Mutating an antibody Fv against a NIPSNAP domain-containing protein

The site on this NIPSNAP domain-containing protein posed a mixed chemical problem. An antibody had to cover methionines and aromatic rings spread along helices, reach the neighboring strands, and accommodate acidic side chains that are costly to bury without partners.

Target sequence: MKILQRGIMKIAPGKMAEAMELNQKLMAISSRYGMPTTGMRMYRPFTGGGDAMHTIVFELEWDSLTEMAAFYEKMMADPEWQAQMSEWDMVLENHQVELYSVMS

Starting Fv: VH: QVQLVQSGAEVKKPGSSVKVSCKASGGVTKNYVMHWVRQAPGQGLEWMGGITFISGTADYNQRFKGRVTITADESTSTAYMELSSLRSEDTAVYYCARETSFGIFPIPLGYWGQGTLVTVSS VL: DIVMTQTPLSLSVTPGQPASISCRSSQSLLDFLLMNHLHWYLQKPGQSPQLLIYFGKFRYSGVPDRFSGSGSGTDFTLKISRVEAEDVGVYYCMQSFTDLLTFGQGTKLEIK

Computed backbone of the complex, before any changes:
């Protein structure tokens, strides 16, 4: 059963450039452990006033919960991933993660 | 970089109340749970409750029978714990502790305040 | 409430020797993503507790690799491969599987 992971990030005003740099580092770490690229998409809200300028939505698709769990087990053991926690506290006002079963 | 700084030690009489503050600094995130944990002298850690900072929704350990009230002021990044009807057995160090906010699996109690000693003496 | 039981409640260890602390929960802490909601903390004398191991096995930032966590479901173990003088203090396990967090009783580690 495929799983859609959807992350919603609210970036602090004036911090978008730093957030994109952190995201590039995060993507580099993730590629080491085989993060899927299928269904990977990044969005900005089309409407929503001032908050739209600071919101980024990220999506990726997993072939299974088992694939997802195995990936995060490897990521969470990586010292570079662990360093990201405090760095994101400086740029990210809010982060929500949603998981969906892909219906077919 | 995230720091939790608590208010100073207090001496209280039985039957009174105490309100301990915990100010978070060093980051911009506001969507996390702030927890309160106490430790009586020579004893273990006891969870008292927690508050989701941005919503103000609090959960409590029922062992305190409604004597604890946890609140948050988002504008100052400060959480408060008030314990009423104090007894001598409430003498303890009171800690605030915050979950981490980044990632799919937040880590509870990743950051800790320095603790606030509350002494209840007759 | 989930009851957390630690054994032993105290240890006296010669420097350089290993130490092992057990934690048992009254119910499984394993979620649907196969993550164990069990965490280990150290409280050094006169200090606040500090996180050592999260989700049963992951070392927190800055924690030496002589610390390791293992186990799943209801039975968990913290190991120190070679105890050092700075490791003295009280070790606690804590569960976050429910919204009502509970700690083990603590294990006091001393140096002989």
């Amino acid at each position: 059963m495929k799983i859609l992971q959807r992350g919603i990030m609210k970036i602090a005003p004036g911090k978008m450039a730093e957030a994109m740099e952190l995201n590039q580092k995060l993507m580099a770490i993730s590629s080491r452990y085989g993060m899927p690229t299928t269904g990977m998409r990044m969005y900005r809200p089309f409407t929503g006033g001032g908050d739209a300028m600071h919101t980024i939505v990220f999506e990726l698709e997993w072939d299974s919960l088992t694939e997802m769990a195995a990936f995060y087990e490897k990521m969470m053991a990586d010292p570079e991933w662990q360093a990201q926690m405090s760095e994101w506290d400086m740029v990210l006002e809010n982060h929500q993660v949603e998981l969906y079963s892909v219906m077919s | 970089q995230v720091q939790l700084v608590q208010s100073g030690a207090e001496v209280k009489k039985p039957g009174s109340s105490v309100k301990v503050s915990c100010k978070a600094s060093g980051g911009v995130t506001k969507n996390y749970v702030m927890h309160w944990v106490r430790q009586a002298p020579g004893q273990g850690l006891e969870w008292m409750g927690g508050i989701t900072f941005i919503s103000g929704t609090a959960d409590y350990n029922q062992r305190f029978k409604g004597r604890v009230t946890i609140t948050a002021d988002e504008s100052t990044s400060t959480a408060y714990m008030e314990l009423s009807s104090l007894r001598s057995e409430d003498t303890a160090v009171y800690y605030c502790a915050r979950e981490t906010s980044f990632g799919i699996f937040p880590i509870p109690l990743g950051y800790w305040g320095q603790g606030t000693l509350v002494t209840v003496s007759s | 409430d989930i009851v957390m039981t630690q054994t032993p409640l105290s240890l006296s260890v010669t420097p350089g020797q290993p130490a092992s602390i057990s934690c048992r929960s009254s119910q499984s802490l394993l979620d649907f993503l196969l993550m164990n909601h069990l965490h280990w903390y150290l409280q050094k004398p006169g200090q606040s507790p500090q996180l050592l191991i999260y989700f049963g096995k992951f070392r927190y930032s800055g924690v030496p690799d002589r610390f390791s966590g293992s186990g799943s479901g209801t039975d968990f173990t913290l190991k120190i491969s070679r105890v050092e003088a700075e490791d003295v203090g009280v070790y606690y396990c804590m569960q976050s599987f429910t919204d009502l967090l509970t700690f083990g009783q603590g294990t006091k580690l001393e140096i002989k």

All structures and effects on binding described here were computed, not measured. Antibody residues are marked heavy or light, and unmarked residues belong to the target. Numbering runs sequentially along each chain. Each variant was made from and compared with the working design, the best found up to that point.

1. Heavy V28W and light F58N altered both chains. The valine had nestled among A12, M90, V91 and E93, while the phenylalanine lay against E73, M76 and A77. The calculation disfavored the pair, and it was dropped. No reliable pose emerged to explain why.

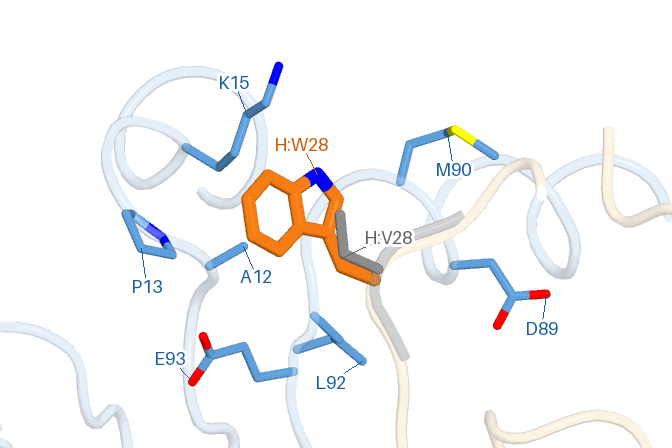
Heavy V28W near A12, M90 and E93, with the old side chain gray, the new one orange and target residues blue. These views use one predicted model apiece and draw its polar contacts as dashes; the text goes by what most predictions agree on, which may be fewer bonds.

2. Heavy Y111H replaced a hydrogen-bond partner of D89, and light S61D a serine that grazed Q82. The modelled interface was about as good as before, and the starting design stayed. Both new residues made only marginal contact, suggesting that the tyrosine's bond was dispensable.

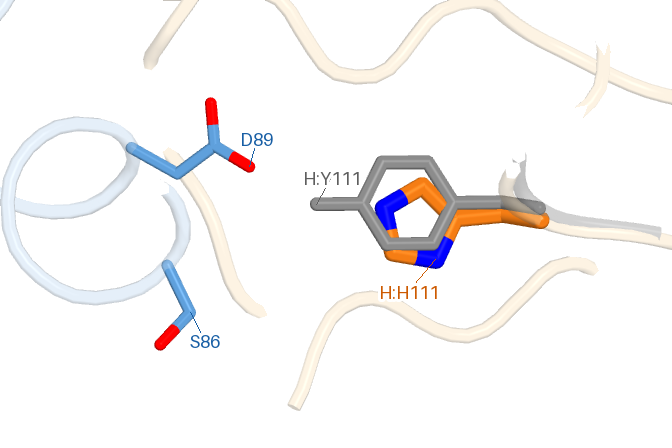
Heavy Y111H beside S86 and D89.

3. Heavy R98Y and heavy S101P changed two other partners of D89, which had supplied a salt bridge and a hydrogen bond respectively. This variant was far inferior by the score. Its pose was uncertain, but leaving the carboxylate without its countercharge was a plausible cost.

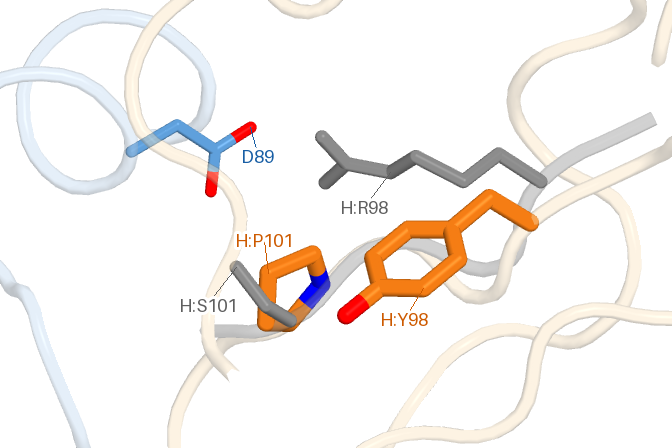
Heavy R98Y and heavy S101P around D89.

4. Heavy G26P replaced a glycine that skimmed M90, and heavy T100I a threonine resting on M85. The modelled interface improved, and both mutations were kept. Proline now packed against M90 and isoleucine against M85, probably giving these methionines better nonpolar cover. Light F32 and light L33 also gained contacts, while heavy S101 lost its bond to D89.

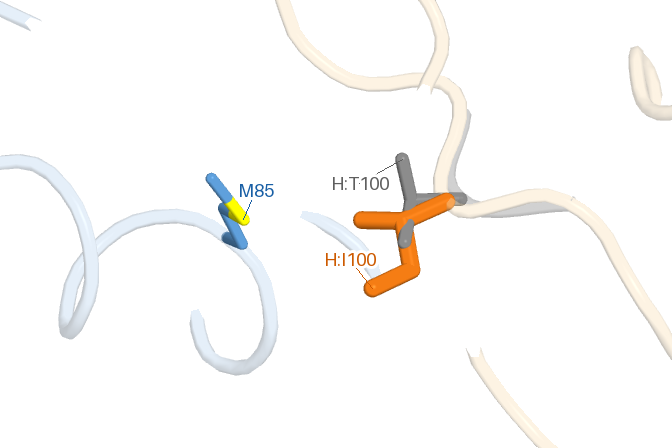
Heavy T100I next to M85.

5. Heavy V28K revisited the valine among A12, M90, V91 and E93, while light F32W enlarged a ring lying on L65 and L99. The result was inferior to the new working design by the score. Lysine lost the packing on V91 and E93, and tryptophan only brushed L65, so neither larger residue appeared to fit.

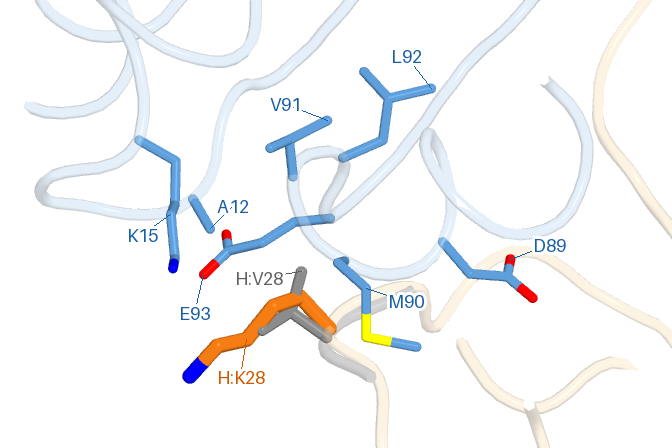
Heavy V28K among A12, M90, V91 and E93.

6. Light L33K and light F58R put charges where leucine had touched L65 and M68, and phenylalanine E73, M76 and A77. The modelled interface deteriorated sharply. Arginine formed a salt bridge with E73 but gave up M76 and A77, and lysine made only glancing contacts. The new ion pair apparently could not repay the lost hydrophobic burial.

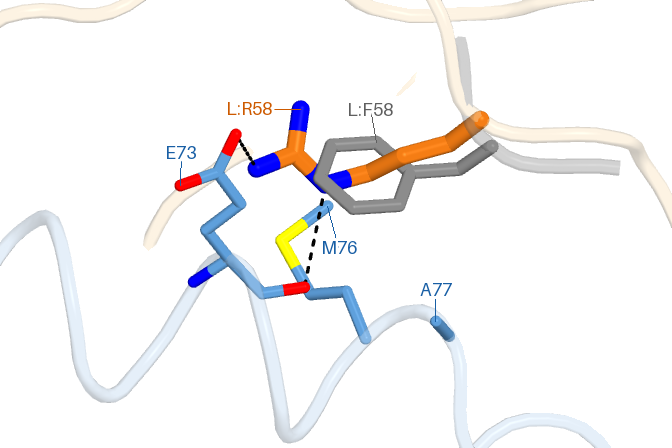
Light F58R beside E73, M76 and A77.

7. Heavy I104Y changed an isoleucine touching Y72, and light F58N again replaced the ring over E73, M76 and A77. The calculation strongly disfavored this combination. Without a dependable pose, the contacts offered no explanation.

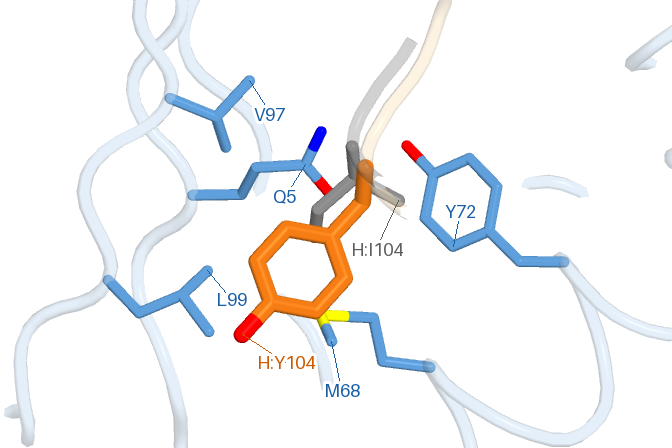
Heavy I104Y near M68, Y72, V97 and L99.

8. Light K57G replaced a lysine salt-bridged to E73, and light S61E a serine whose backbone now bonded to Q82. By the score, the variant was inferior. Glutamate preserved the backbone bond, whereas glycine made no lasting contact, pointing to the missing lysine as the likelier cause.

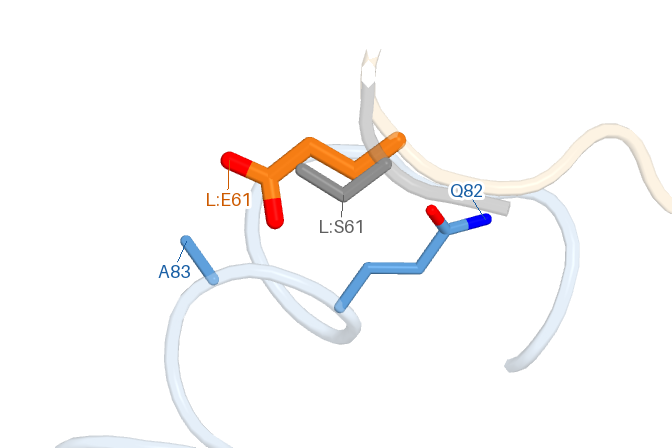
Light S61E near Q82 and A83.

9. Light Y54Q came with light R59Q. The framework tyrosine had packed against M76 and hydrogen-bonded to its backbone and to Q82, while the arginine's backbone also bonded to Q82. A large deterioration of the modelled interface followed. Light Q59 kept its bond, but light Q54 scarcely reached either partner, which implicated the loss of the tyrosine.

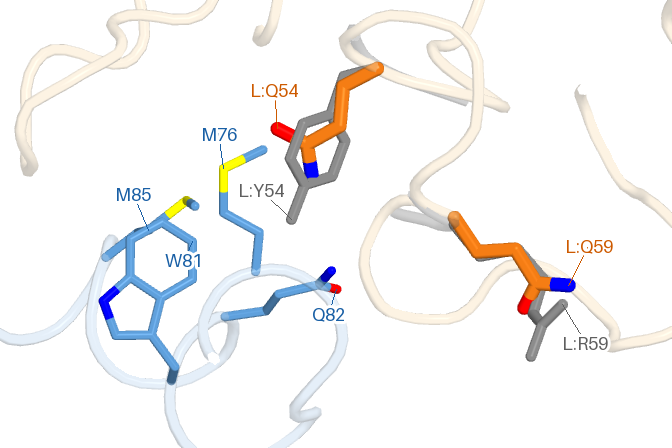
Light Y54Q and light R59Q near M76, W81 and Q82.

10. Heavy M28 was introduced by V28M, at the valine contacting A12, M90, V91 and E93, and light K57R exchanged the lysine paired with E73. The calculation disfavored them. Arginine retained the salt bridge, but methionine lost V91, E93 and the backbone bond to D89. A compact, branched residue seemed to seat this loop better.

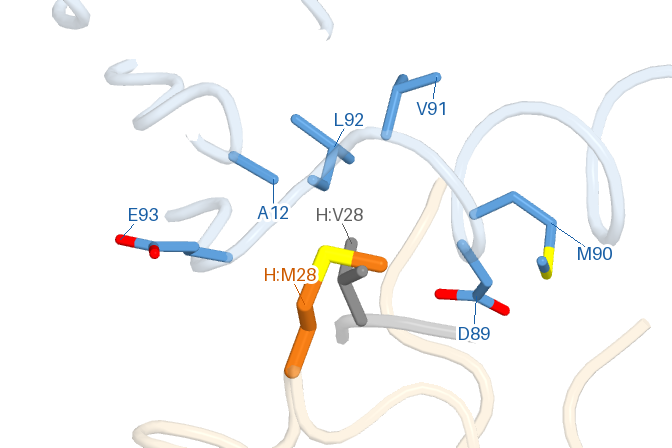
Heavy V28M among A12, D89, M90 and V91.

11. Heavy G27K and light Y60S changed peripheral residues, the glycine just reaching D89 and M90 and the tyrosine just reaching Q82. The variant proved far inferior by the score and gave no trustworthy pose. Such faint contacts did not explain this, though either residue might have supported its loop's shape.

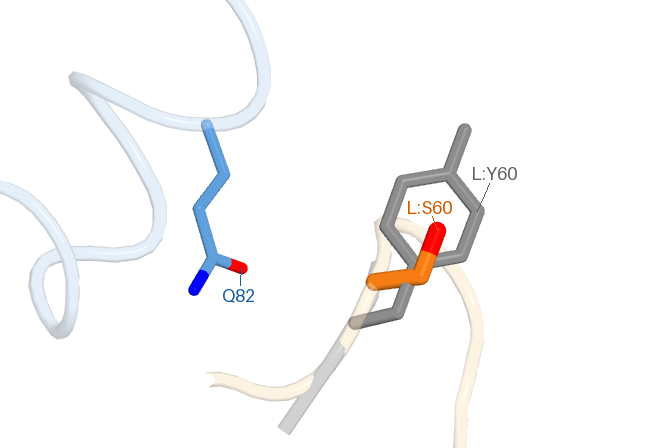
Light Y60S beside Q82.

12. Heavy I104Y and heavy F105P altered neighbors in CDR-H3, where the isoleucine touched Y72 and the phenylalanine then had no consistent partner. The modelled interface deteriorated greatly. Tyrosine lay on V97 and L99 instead of Y72, and proline grazed M76. A bulkier side chain beside a constrained backbone may have displaced the loop.

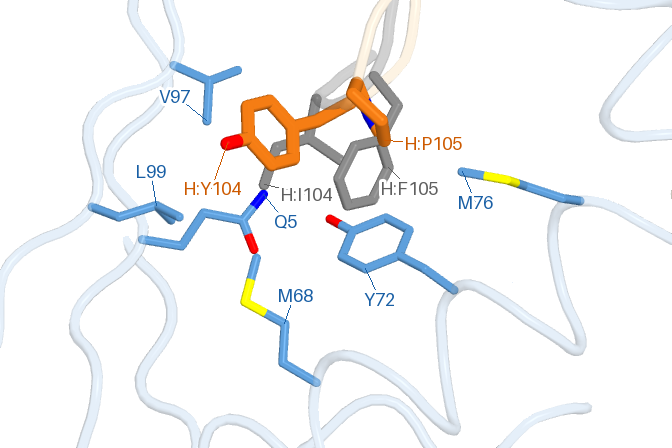
Heavy I104Y and heavy F105P near Y72, M76, V97 and L99.

13. Heavy F102I replaced a ring contacting M85 and W88, and light Y54L the tyrosine engaging M76 and Q82. The calculation was essentially indifferent, so neither was kept. Isoleucine found M76 and W81, while leucine held M76 without the hydrogen bonds. Rearranged nonpolar packing may have offset the losses.

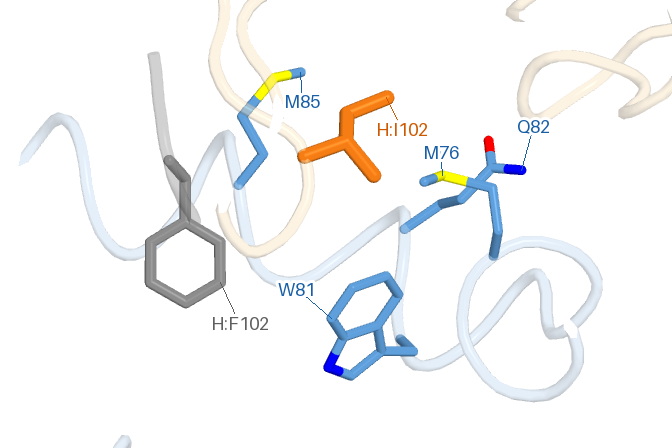
Heavy F102I near M76, W81 and M85, with the old binder laid onto the new pose.

14. Heavy G110A changed a glycine with no persistent target contact, and light F32Y added a hydroxyl to the ring on L65 and L99. The calculation favored the pair, which entered the working design. Tyrosine kept the same partners, alanine gained none, and heavy I104 reached M68. The contacts left the cause unclear, although alanine might have steadied CDR-H3.

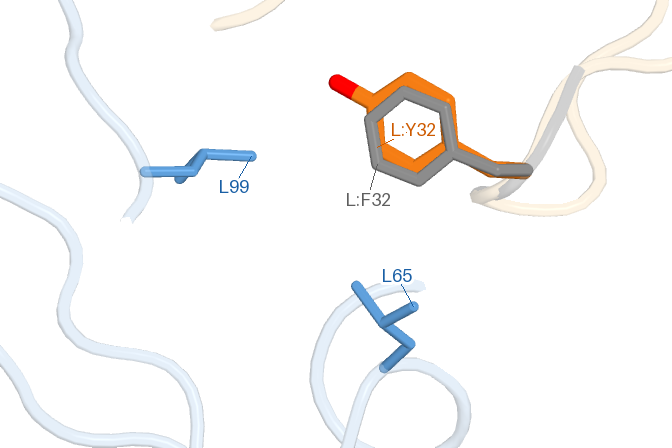
Light F32Y against L65 and L99.

15. Heavy G103L added a side chain where glycine had skirted W81, H95 and V97, and heavy P106K replaced a proline lacking stable target contact. This variant was superior by the score and became the working design. Leucine packed against W81 and heavy F105 regained Y72, while lysine found no steady partner. Filling space beside the aromatics probably helped, though the two mutations were not separated.

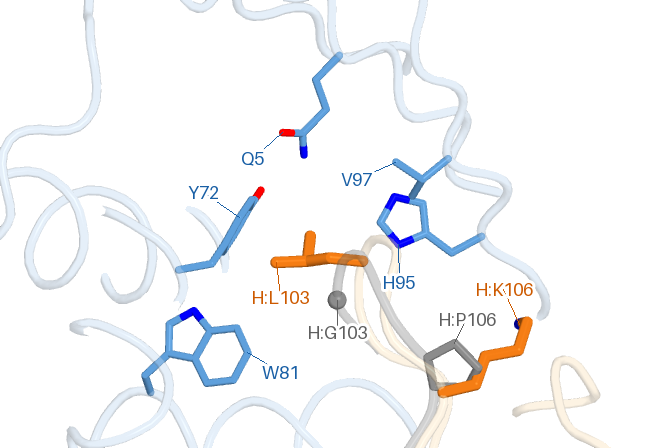
Heavy G103L and heavy P106K with Y72, W81, H95 and V97.

16. Heavy T29K replaced a threonine held against D89 by packing and a backbone bond, and light L33V shortened a leucine now spanning M68 and A69. The modelled interface deteriorated. Lysine preserved the D89 contacts, but valine reached only M68. Shorter reach may have mattered, even though light L34 picked up A69.

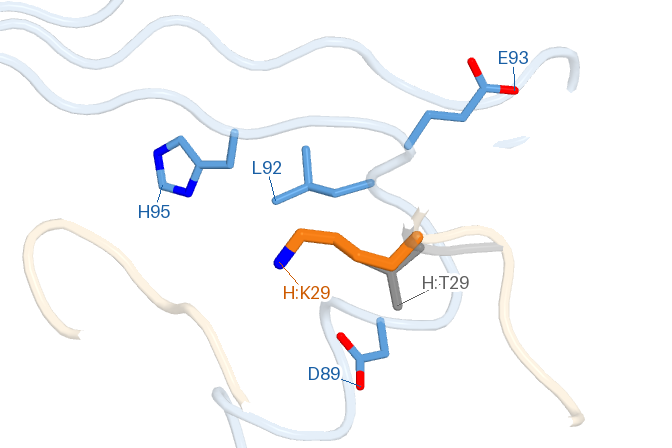
Heavy T29K near D89, L92 and E93.

17. Heavy I100L changed the branching of the residue on M85, and light Y32F restored the original ring on L65 and L99. Together they were disfavored by the calculation. Both kept their partners, but heavy L103 lost W81. Either a subtle shift in CDR-H3 or the missing hydroxyl could have been responsible.

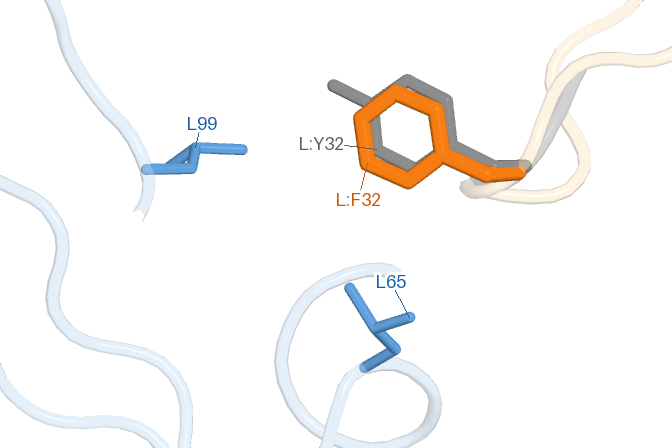
Light Y32F beside L65 and L99.

18. Light L33I reshaped the leucine on M68 and A69, and light Y54H replaced the tyrosine bonded to Q82. The variant was inferior by the score and was set aside. Histidine touched M76 without bonding to Q82. Isoleucine, like valine, lost A69, suggesting that branching near the backbone suited this position poorly.

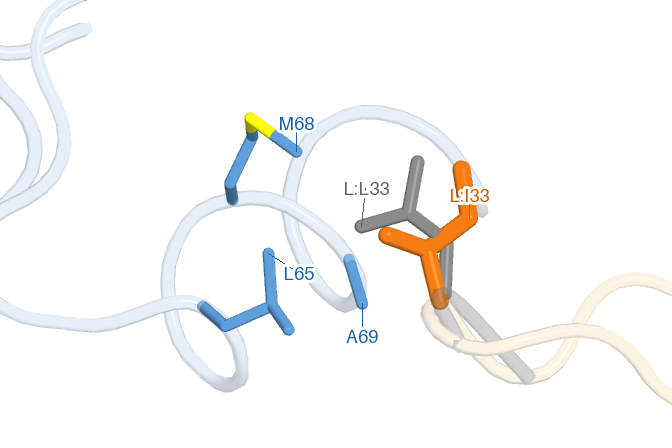
Light L33I near L65, M68 and A69.

The best design overall was variant 15, carrying heavy G26P, T100I, G103L, P106K and G110A together with light F32Y. It was far superior to the start by the score, and its interface was predicted with confidence.

Final Fv: VH: QVQLVQSGAEVKKPGSSVKVSCKASPGVTKNYVMHWVRQAPGQGLEWMGGITFISGTADYNQRFKGRVTITADESTSTAYMELSSLRSEDTAVYYCAREISFLIFKIPLAYWGQGTLVTVSS VL: DIVMTQTPLSLSVTPGQPASISCRSSQSLLDYLLMNHLHWYLQKPGQSPQLLIYFGKFRYSGVPDRFSGSGSGTDFTLKISRVEAEDVGVYYCMQSFTDLLTFGQGTKLEIK

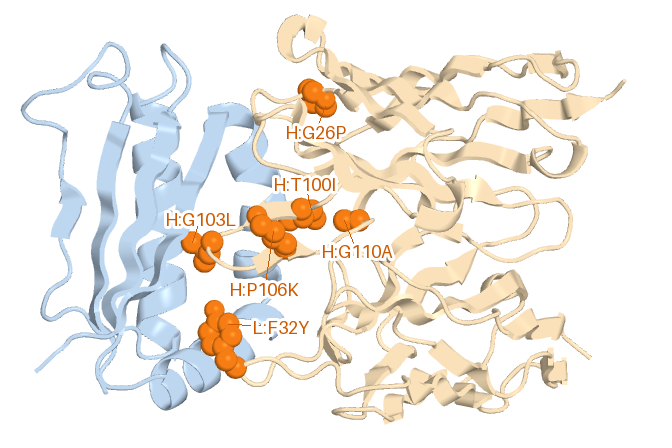
The final complex, with the target pale blue, the binder pale orange and side chains that differ from the start as orange spheres.

The predictions favored a hydrophobic CDR-H3 at the center of the site, with heavy I100 and heavy I107 on M85, heavy F102 reaching L26 and W88, heavy L103 on W81, and heavy I104 and heavy F105 on Y72. Around it they favored closely fitted shapes: heavy P26 on M90, compact heavy V28 near V91, the ring of light Y32 on L65 and L99, light L33 across M68 and A69, and aromatic light F58 over M76. The preferred design also paired D89 with heavy R98, E73 with light K57, and Q82 with light Y54.

The calculation disfavored variants that enlarged heavy G27, heavy V28 or heavy I104, put polar residues at light L33 or light F58, introduced glutamine or histidine at light Y54, or removed either salt bridge. Because mutations came in pairs, these individual preferences remained inferences. Taken together, the predictions favored adding nonpolar cover where there was room while keeping the existing charge pairs.